Client: The target is peptidylprolyl isomerase from a Xanthomonadales bacterium: MAIFINKVEISDEEIGREMQYHPAETREGAWHSAAQSLVIRQLLLQQAANNGLSADDALNSSSQQEEAVIDQLLEQDVKVPQADTATCRRFYDTHQESFIDKESGQRRAFDEVHEQIRGYIHTKAMRVAVAEYIKALSFEAEIKGFDL

The starting nanobody, numbered sequentially along its chain, is: QVQLVESGGGLVQAGGSLRLSCAASGRPLIILQMGWFRQAPGKEREIVGAIILKSGFIYYADSVRGRVTISRDYAQNTVYLQMNSLKPEDTAVYYCAAVSSLKPGDFDFGGFFDYWGQGTQVTVSS

Predicted structure:
């Protein structure tokens, strides 16, 4: 069963090779995870090309070079501001049970965990923003043979 | 997916230093954050620090702040943990971990990370 993203094929052979990175309880589960990963990668690479980021022939031959192109695309198109202190404080106040040191029973002070909270919030927001970006790409793309 | 392999652990006297490294390999799609954790015998695993790869922002646990430094080497796909002024209470198995864009997680410092290395032992003698 062939998969096409805007008329570009993702072959069964490519999916088969990708499956080694997607352990699962069943072969079908590993196949689905591998196919999904390749579909997402193709969407991002096509968008990078539309933005003029894939002109180097060396980039077409290496997964590390593809990662660099995808990173550049996301840096350009997905912007997430750092969480300010007020946002981090609200998170701390609404999740206080998560900051109790289990050995001492004492709640860790905000200043002790502020940087960790900021990192968490920013990374979670970035994860959501990247997922929404990919979703938008998939809505605009002609995808055959696979449902994202 | 990504495989994480730690190295650089060992035995060191109190006051000494070690550099741990974490090599990432495989087909990572999008890695957003990498972190270091440790687990002493009989204790829960705890964060040591982490780096957000896109911004370069780094954060550390208060218990190690001022004594550790996280850095990365893009050319080698490697993240480092430099530990100085080591104390016997730093004795633990140290783990590298990564957050990818494809796996949502609930808030929990340990449960937030999707991929984990096998760990490297650090022993600090008095």
């Amino acid at each position: 069963m062939a998969i096409f993203i805007n008329k570009v094929e993702i072959s069964d052979e490519e999916i088969g090779r990708e499956m080694q990175y997607h352990p699962a309880e069943t072969r079908e589960g590993a196949w689905h995870s591998a196919a999904q990963s390749l579909v997402i990668r193709q969407l991002l690479l096509q968008q990078a090309a539309n933005n003029g980021l894939s002109a180097d022939d060396a980039l077409n031959s290496s997964s590390q070079q593809e990662e660099a192109v995808i990173d550049q695309l996301l840096e350009q198109d997905v912007k997430v501001p750092q969480a300010d202190t007020a946002t981090c404080r609200r998170f701390y106040d609404t999740h206080q049970e998560s900051f109790i040191d289990k050995e001492s029973g004492q709640r860790r002070a905000f200043d002790e965990v502020h940087e960790q909270i900021r990192g968490y919030i920013h990374t979670k927001a970035m994860r959501v923003a990247v997922a929404e970006y990919i979703k938008a790409l998939s809505f605009e793309a002609e995808i055959k043979g696979f449902d994202l | 997916q990504v495989q994480l392999v730690e190295s650089g652990g060992g035995l060191v006297q109190a006051g000494g230093s070690l550099r741990l490294s974490c090599a990432a390999s495989g087909r990572p799609l999008i890695i957003l954050q990498m972190g270091w954790f440790r687990q002493a015998p009989g204790k829960e695993r705890e964060i040591v620090g982490a780096i957000i790869l896109k911004s370069g922002f780094i954060y550390y646990a208060d218990s190690v702040r001022g004594r550790v430094t996280i850095s990365r080497d893009y050319a080698q796909n490697t993240v480092y943990l430099q530990m100085n002024s080591l104390k016997p209470e730093d004795t633990a198995v140290y783990y590298c971990a990564a957050v990818s864009s494809l796996k949502p997680g609930d808030f929990d410092f340990g449960g937030f990370f999707d991929y984990w290395g096998q760990g490297t032992q650090v022993t600090v003698s008095s």

Consultant: All structures and binding effects here are computed, not measured, and may be mistaken.

Client: The first mutant is Gly105→His in the binder's CDR3, where glycine only grazes the target's Tyr120 and Arg127. True or false: it binds less tightly than the starting design.

Consultant: False; predicted binding is roughly equal. Histidine rests against Arg127, but that apparently adds little. The starting design remains the running best.

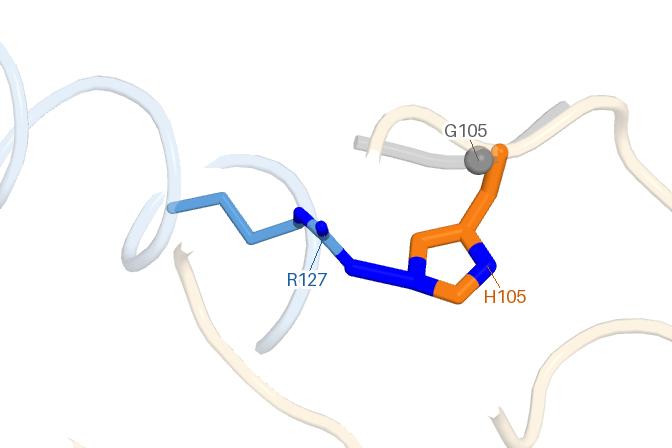
Gly105→His beside the target's Arg127, with the old side chain gray, the new one orange and target residues blue. Here and below, any dashes link polar atoms that lie close in one sampled model; some don't hold up in repeat predictions, and the text doesn't count them.

Client: Leu29 in CDR1 lies against the target's Ile40 and Arg41. Weaker or stronger: the binder with Leu29→Lys?

Consultant: Far weaker, by prediction, and the mutant has no reliable docked position. Lysine probably brings an unwelcome charge to a greasy spot beside a positive arginine. Leucine stays.

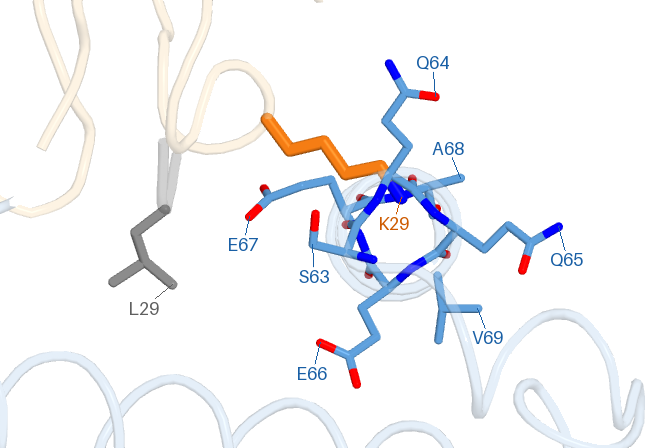
Leu29→Lys laid onto the earlier design's pose, with target residues Ser63 through Val69.

Client: Ser101 in CDR3 brushes the target's Arg127 and Val130. True or false: Ser101→Ala changes binding very little.

Consultant: False; predicted binding improves. Alanine settles against Val130, whose nonpolar side chain likely suits a methyl group better than a hydroxyl. A salt bridge from the binder's Lys43 to the target's Glu103 disappears, but this mutant becomes the running best.

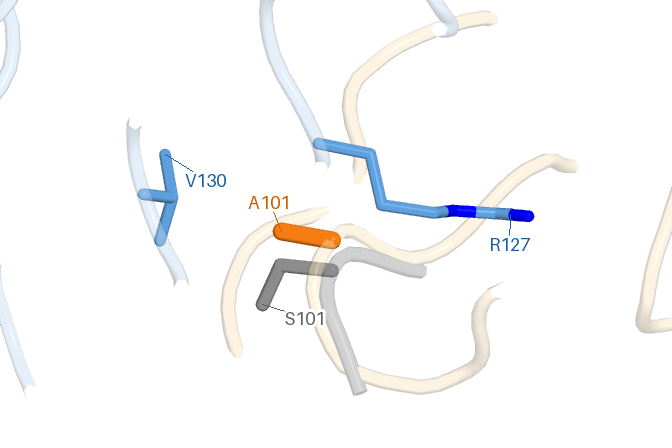
Ser101→Ala with the target's Arg127 and Val130.

Client: Tyr59 in CDR2 leans on the target's Glu115 and Gln116. Were the binder to carry Tyr59→Trp, how would it fare?

Consultant: Likely on par with the running best. Tryptophan touches Gln116 but not Glu115, and the binder's Val99 loses touch with the target's Thr123. A larger ring seems to offer no net gain, so tyrosine stays.

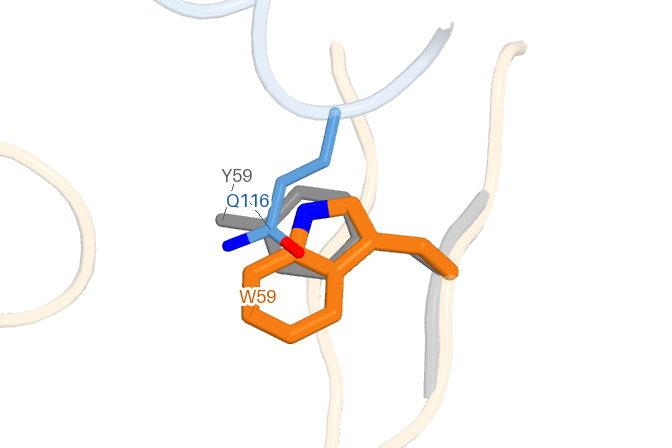
Tyr59→Trp near the target's Gln116, with the old binder laid onto the new pose.

Client: Gly110 in CDR3 has no lasting contact with the target. Does Gly110→Lys compromise binding?

Consultant: No, it's a predicted improvement. Lysine reaches the target's Ser98, lying against it and hydrogen bonding to its backbone. The long side chain plausibly adds an attachment where glycine had none. Lys110 joins the running best.

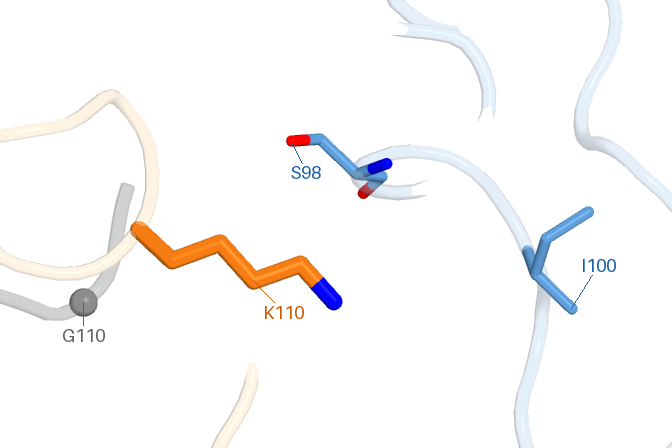
Gly110→Lys with the target's Ser98 and Ile100.

Client: Phe109 in CDR3 nestles among the target's Phe91, Phe99, Gln116, Ile117 and Tyr120. Is Phe109→Asp an improvement or a regression?

Consultant: A large predicted regression. Aspartate makes no persistent contact, and the binder's Phe107 comes away from the target's Arg127. A short, charged side chain is probably unable to fill this largely hydrophobic pocket and costly to bury there. Phenylalanine stays.

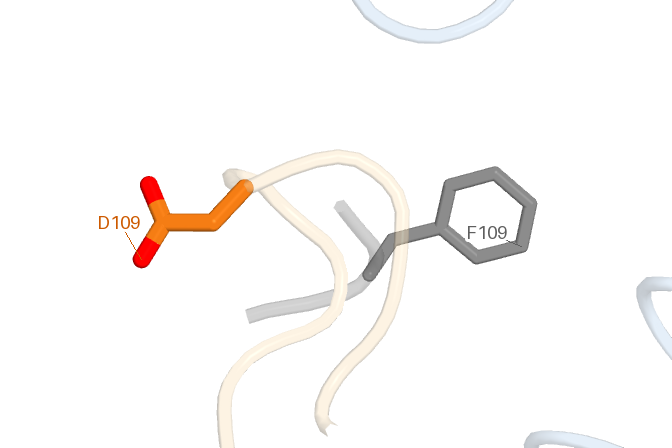
Phe109→Asp, with the old binder laid onto the new pose and no target residue near enough to draw.

Client: Phe57 in CDR2 touches the target's Glu115 and Arg118. True or false: the Phe57→Glu mutant binds less tightly than the running best.

Consultant: False; computed binding is about equal. Glutamate forms a salt bridge with Arg118 and a hydrogen bond to the target's Gln82. These polar contacts may simply compensate for the lost ring. The substitution is not kept.

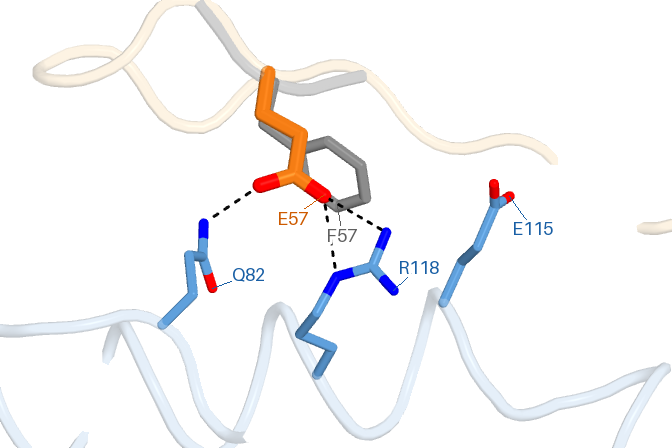
Phe57→Glu with the target's Gln82, Glu115 and Arg118.

Client: Back to the binder's Phe109, in the pocket lined by the target's Phe91, Phe99, Gln116, Ile117 and Tyr120. Weaker or stronger with Phe109→Val?

Consultant: Much weaker in the prediction. Valine only skims Gln116, and the binder's Phe107 again leaves the target's Arg127. With aspartate and valine both faring badly, the pocket seems to need a large ring, and being hydrophobic is not enough. Phe109 remains.

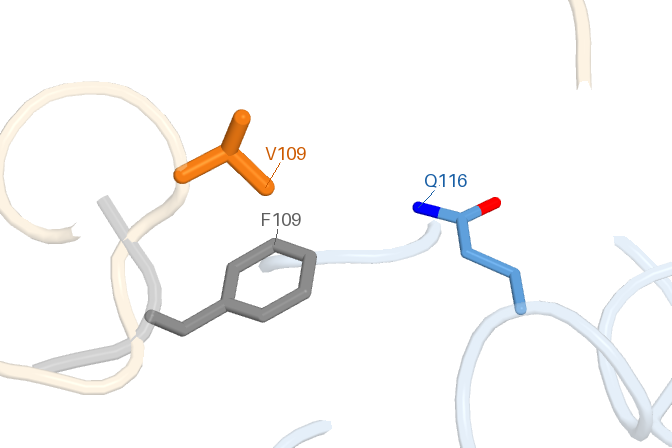
Phe109→Val near the target's Gln116, with the old binder laid onto the new pose.

Client: Gly26 in CDR1 lightly touches the target's Tyr21. True or false: Gly26→Arg makes very little difference to binding.

Consultant: False; predicted binding deteriorates. The new arginine does no more than brush Tyr21, while its neighbor Arg27 loses a salt bridge with the target's Glu18. Replacing a flexible glycine may reshape the loop, or the adjacent positive charges may repel. Glycine stays.

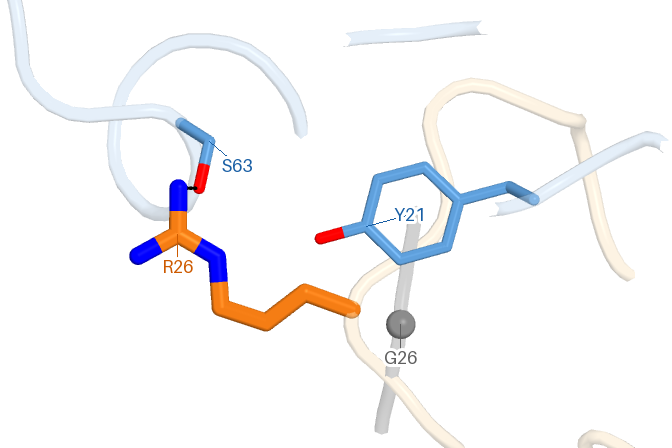
Gly26→Arg with the target's Tyr21 and Ser63.

Client: The binder's Arg27 lies along the target's Glu18 and Tyr21, pairs with Glu18's charge and hydrogen bonds to Ser63, though it sits near the positive Arg41. How would Arg27→Tyr fare?

Consultant: Likely far worse than the running best. Tyrosine touches the target's Glu18, Tyr21 and Leu38, but the salt bridge and hydrogen bond are gone. The binder's Leu29 and Ile30 also lose contact with the target's Arg41 and Val130, respectively. Bulk apparently cannot replace those polar links, so arginine stays.

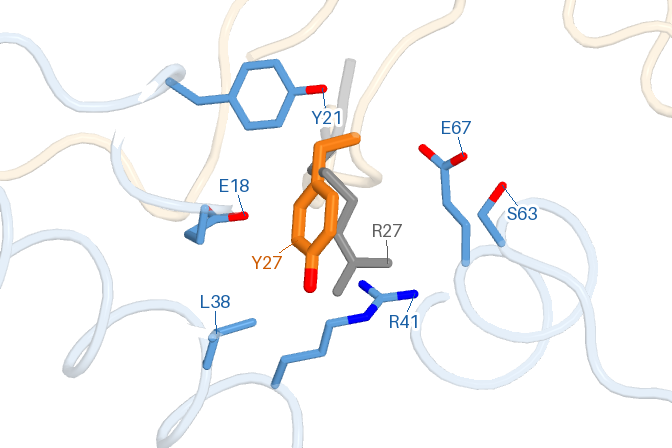
Arg27→Tyr with the target's Glu18, Tyr21, Leu38, Arg41, Ser63 and Glu67.

Client: Lys54 in CDR2 contacts the target's Glu75 and Met126 and hydrogen bonds to the backbone of Val78. Does Lys54→Leu compromise binding?

Consultant: No, the prediction is an improvement. Leucine gives up the hydrogen bond but fits against the target's Asp71, Leu74, Glu75 and Met126, while the binder's Ile30 gains contact with the target's Leu44. Despite the acidic residues nearby, covering Leu74 and Met126 seems to matter more than carrying a positive charge. This is the new running best.

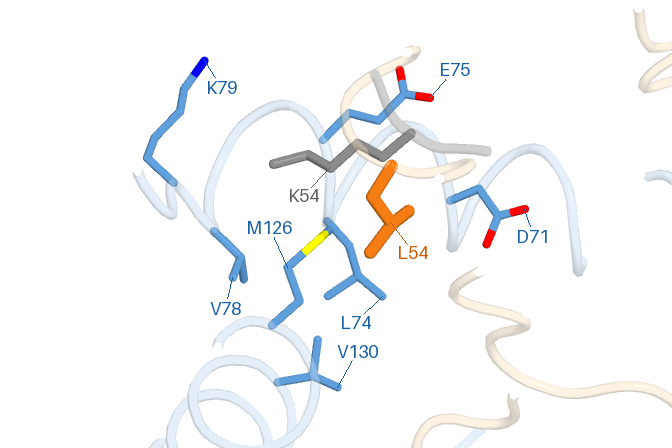
Lys54→Leu with the target's Asp71, Leu74, Glu75, Val78 and Met126 among the surrounding residues.

Client: Asp106 in CDR3 makes no steady contact with the target. Is Asp106→Pro an improvement or a regression?

Consultant: A severe regression in the model, with no dependable binding arrangement. Lost contacts at this position can't explain it. Proline restricts the backbone and removes its amide hydrogen, which may distort the loop carrying the binder's Phe107 and Phe109. Aspartate stays.

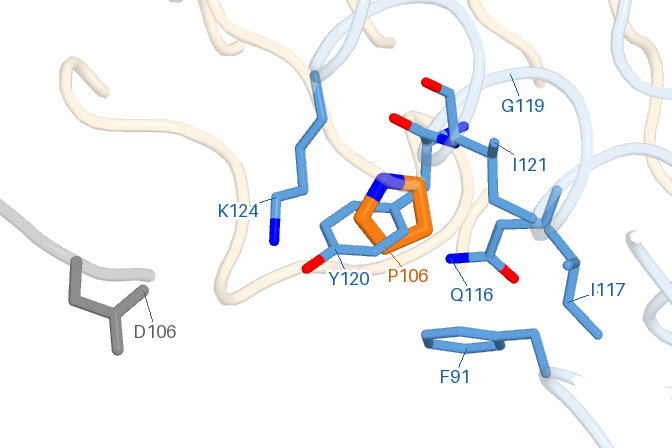
Asp106→Pro laid onto the earlier design's pose, with target residues including Phe91, Gln116, Tyr120 and Lys124.

Client: Again, the binder's Arg27 engages the target's Glu18, Tyr21 and Ser63. True or false: the Arg27→Gly mutant binds less tightly than the running best.

Consultant: True, it is predicted to bind less tightly. Glycine has only glancing contact with the target's Glu18, Tyr21 and Glu67. The binder's Pro28 shifts from Glu67 toward Glu18 and Arg41, and its Leu29 leaves the target's Ile40. Both glycine and tyrosine lose the salt bridge and hydrogen bond, suggesting that these justify keeping arginine.

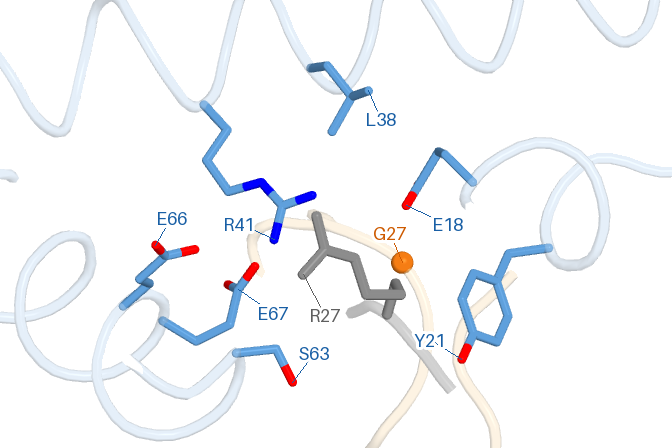
Arg27→Gly with target residues including Glu18, Tyr21, Arg41, Ser63 and Glu67.

Client: The binder's Tyr59 now rests on the target's Glu115, Gln116 and Gly119. Weaker or stronger with Tyr59→Phe?

Consultant: Neither, according to the prediction. Phenylalanine meets the same residues, so the hydroxyl looks dispensable. Every aromatic ring tried here performs similarly, and tyrosine is retained.

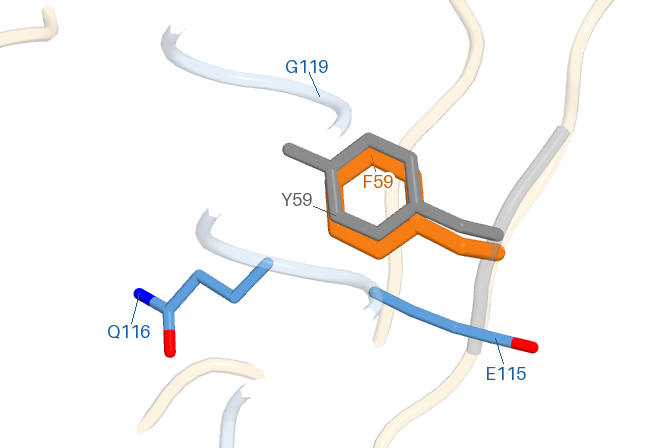
Tyr59→Phe with the target's Glu115, Gln116 and Gly119.

Client: Phe112 in CDR3 sits against the target's Tyr120 and Thr123. True or false: Phe112→Tyr changes binding very little.

Consultant: False; modelled binding gets worse. Tyrosine keeps those contacts and adds a hydrogen bond to Thr123, so the local picture doesn't explain the decline. Elsewhere, amid some gains, the binder's Arg27, Leu54 and Phe107 lose their respective links to the target's Ser63, Asp71 and Arg127. Accommodating the hydroxyl may shift the whole binder. Phenylalanine stays.

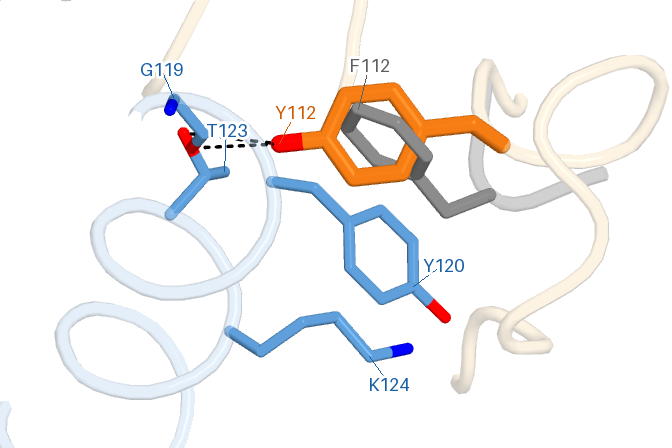
Phe112→Tyr with the target's Gly119, Tyr120, Thr123 and Lys124.

Client: Phe107 in CDR3 touches the target's Tyr120, Lys124 and Arg127, and its backbone hydrogen bonds to Tyr120. Were the binder to carry Phe107→Ile, how would it compare?

Consultant: Likely level with the running best. Isoleucine preserves all those interactions, suggesting that a sizable hydrophobic side chain suffices here without being aromatic. The running best is unchanged.

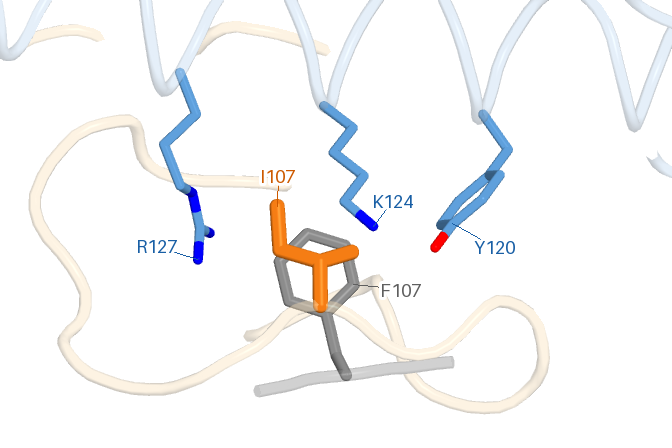
Phe107→Ile with the target's Tyr120, Lys124 and Arg127.

Client: Gln33 in CDR1 hydrogen bonds to the target's Thr123, Phe57 now lies against the target's Gln82 and Arg118, and Gly111 in CDR3 has no stable contact. Does combining Gln33→Glu, Phe57→Leu and Gly111→Asn compromise binding?

Consultant: No, it's a computed improvement. Glu33 keeps the bond to Thr123, Leu57 touches the target's Gln82 and His122, and Asn111 still has no steady partner. The binder's Glu44 regains a salt bridge with the target's Lys102, while its Leu32 loses contact with the target's Met126. These contacts offer no clear explanation, and no single substitution can take the credit. All three are carried forward.

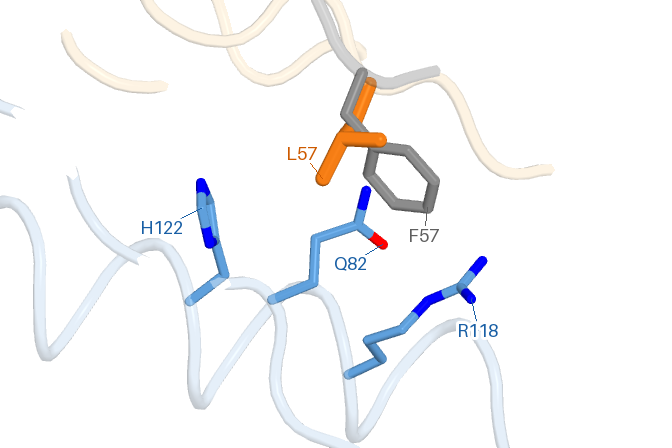
Phe57→Leu with the target's Gln82, Arg118 and His122.

Client: Which design is best overall?

Consultant: That one, which is predicted to bind far better than the start. It carries Gln33→Glu, Lys54→Leu, Phe57→Leu, Ser101→Ala, Gly110→Lys and Gly111→Asn: QVQLVESGGGLVQAGGSLRLSCAASGRPLIILEMGWFRQAPGKEREIVGAIILLSGLIYYADSVRGRVTISRDYAQNTVYLQMNSLKPEDTAVYYCAAVSALKPGDFDFKNFFDYWGQGTQVTVSS

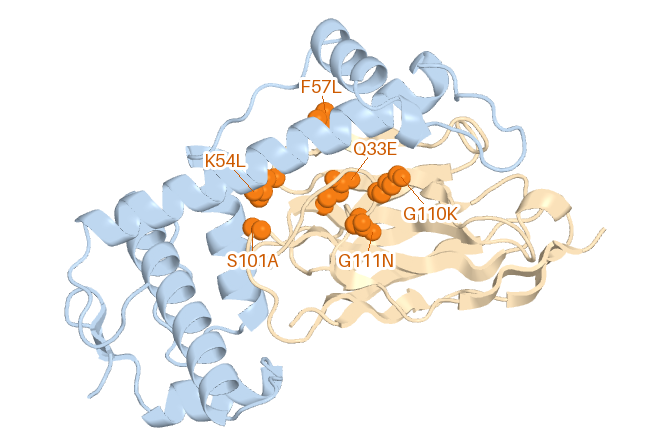
The whole final complex, with the target pale blue, the binder pale orange and side chains that differ from the start as orange spheres.

Client: What does this target want from a binder?

Consultant: The predictions favor a large aromatic anchor at binder position 109, filling the pocket formed by the target's Phe91, Phe99, Ile117 and Tyr120, with phenylalanine at 112 against Tyr120 and Thr123. In CDR1, they favor arginine at 27 to reach the target's Glu18 and Ser63, and hydrophobic leucine at 29 against its Ile40 and Arg41.

Around those anchors, they favor leucine at 54 over the target's Leu74 and Met126, small nonpolar alanine at 101, and lysine at 110 reaching the target's Ser98. Binder positions 57, 59, 105 and 107 look more forgiving, though only aromatics were tried at 59 and only hydrophobic residues at 107.

They argue against shrinking the binder's Phe109, replacing Arg27, putting lysine at 29 or adding a hydroxyl at 112. They also disfavor arginine at 26 and proline at 106, where residues that hardly touch the target may hold the binding loops in shape.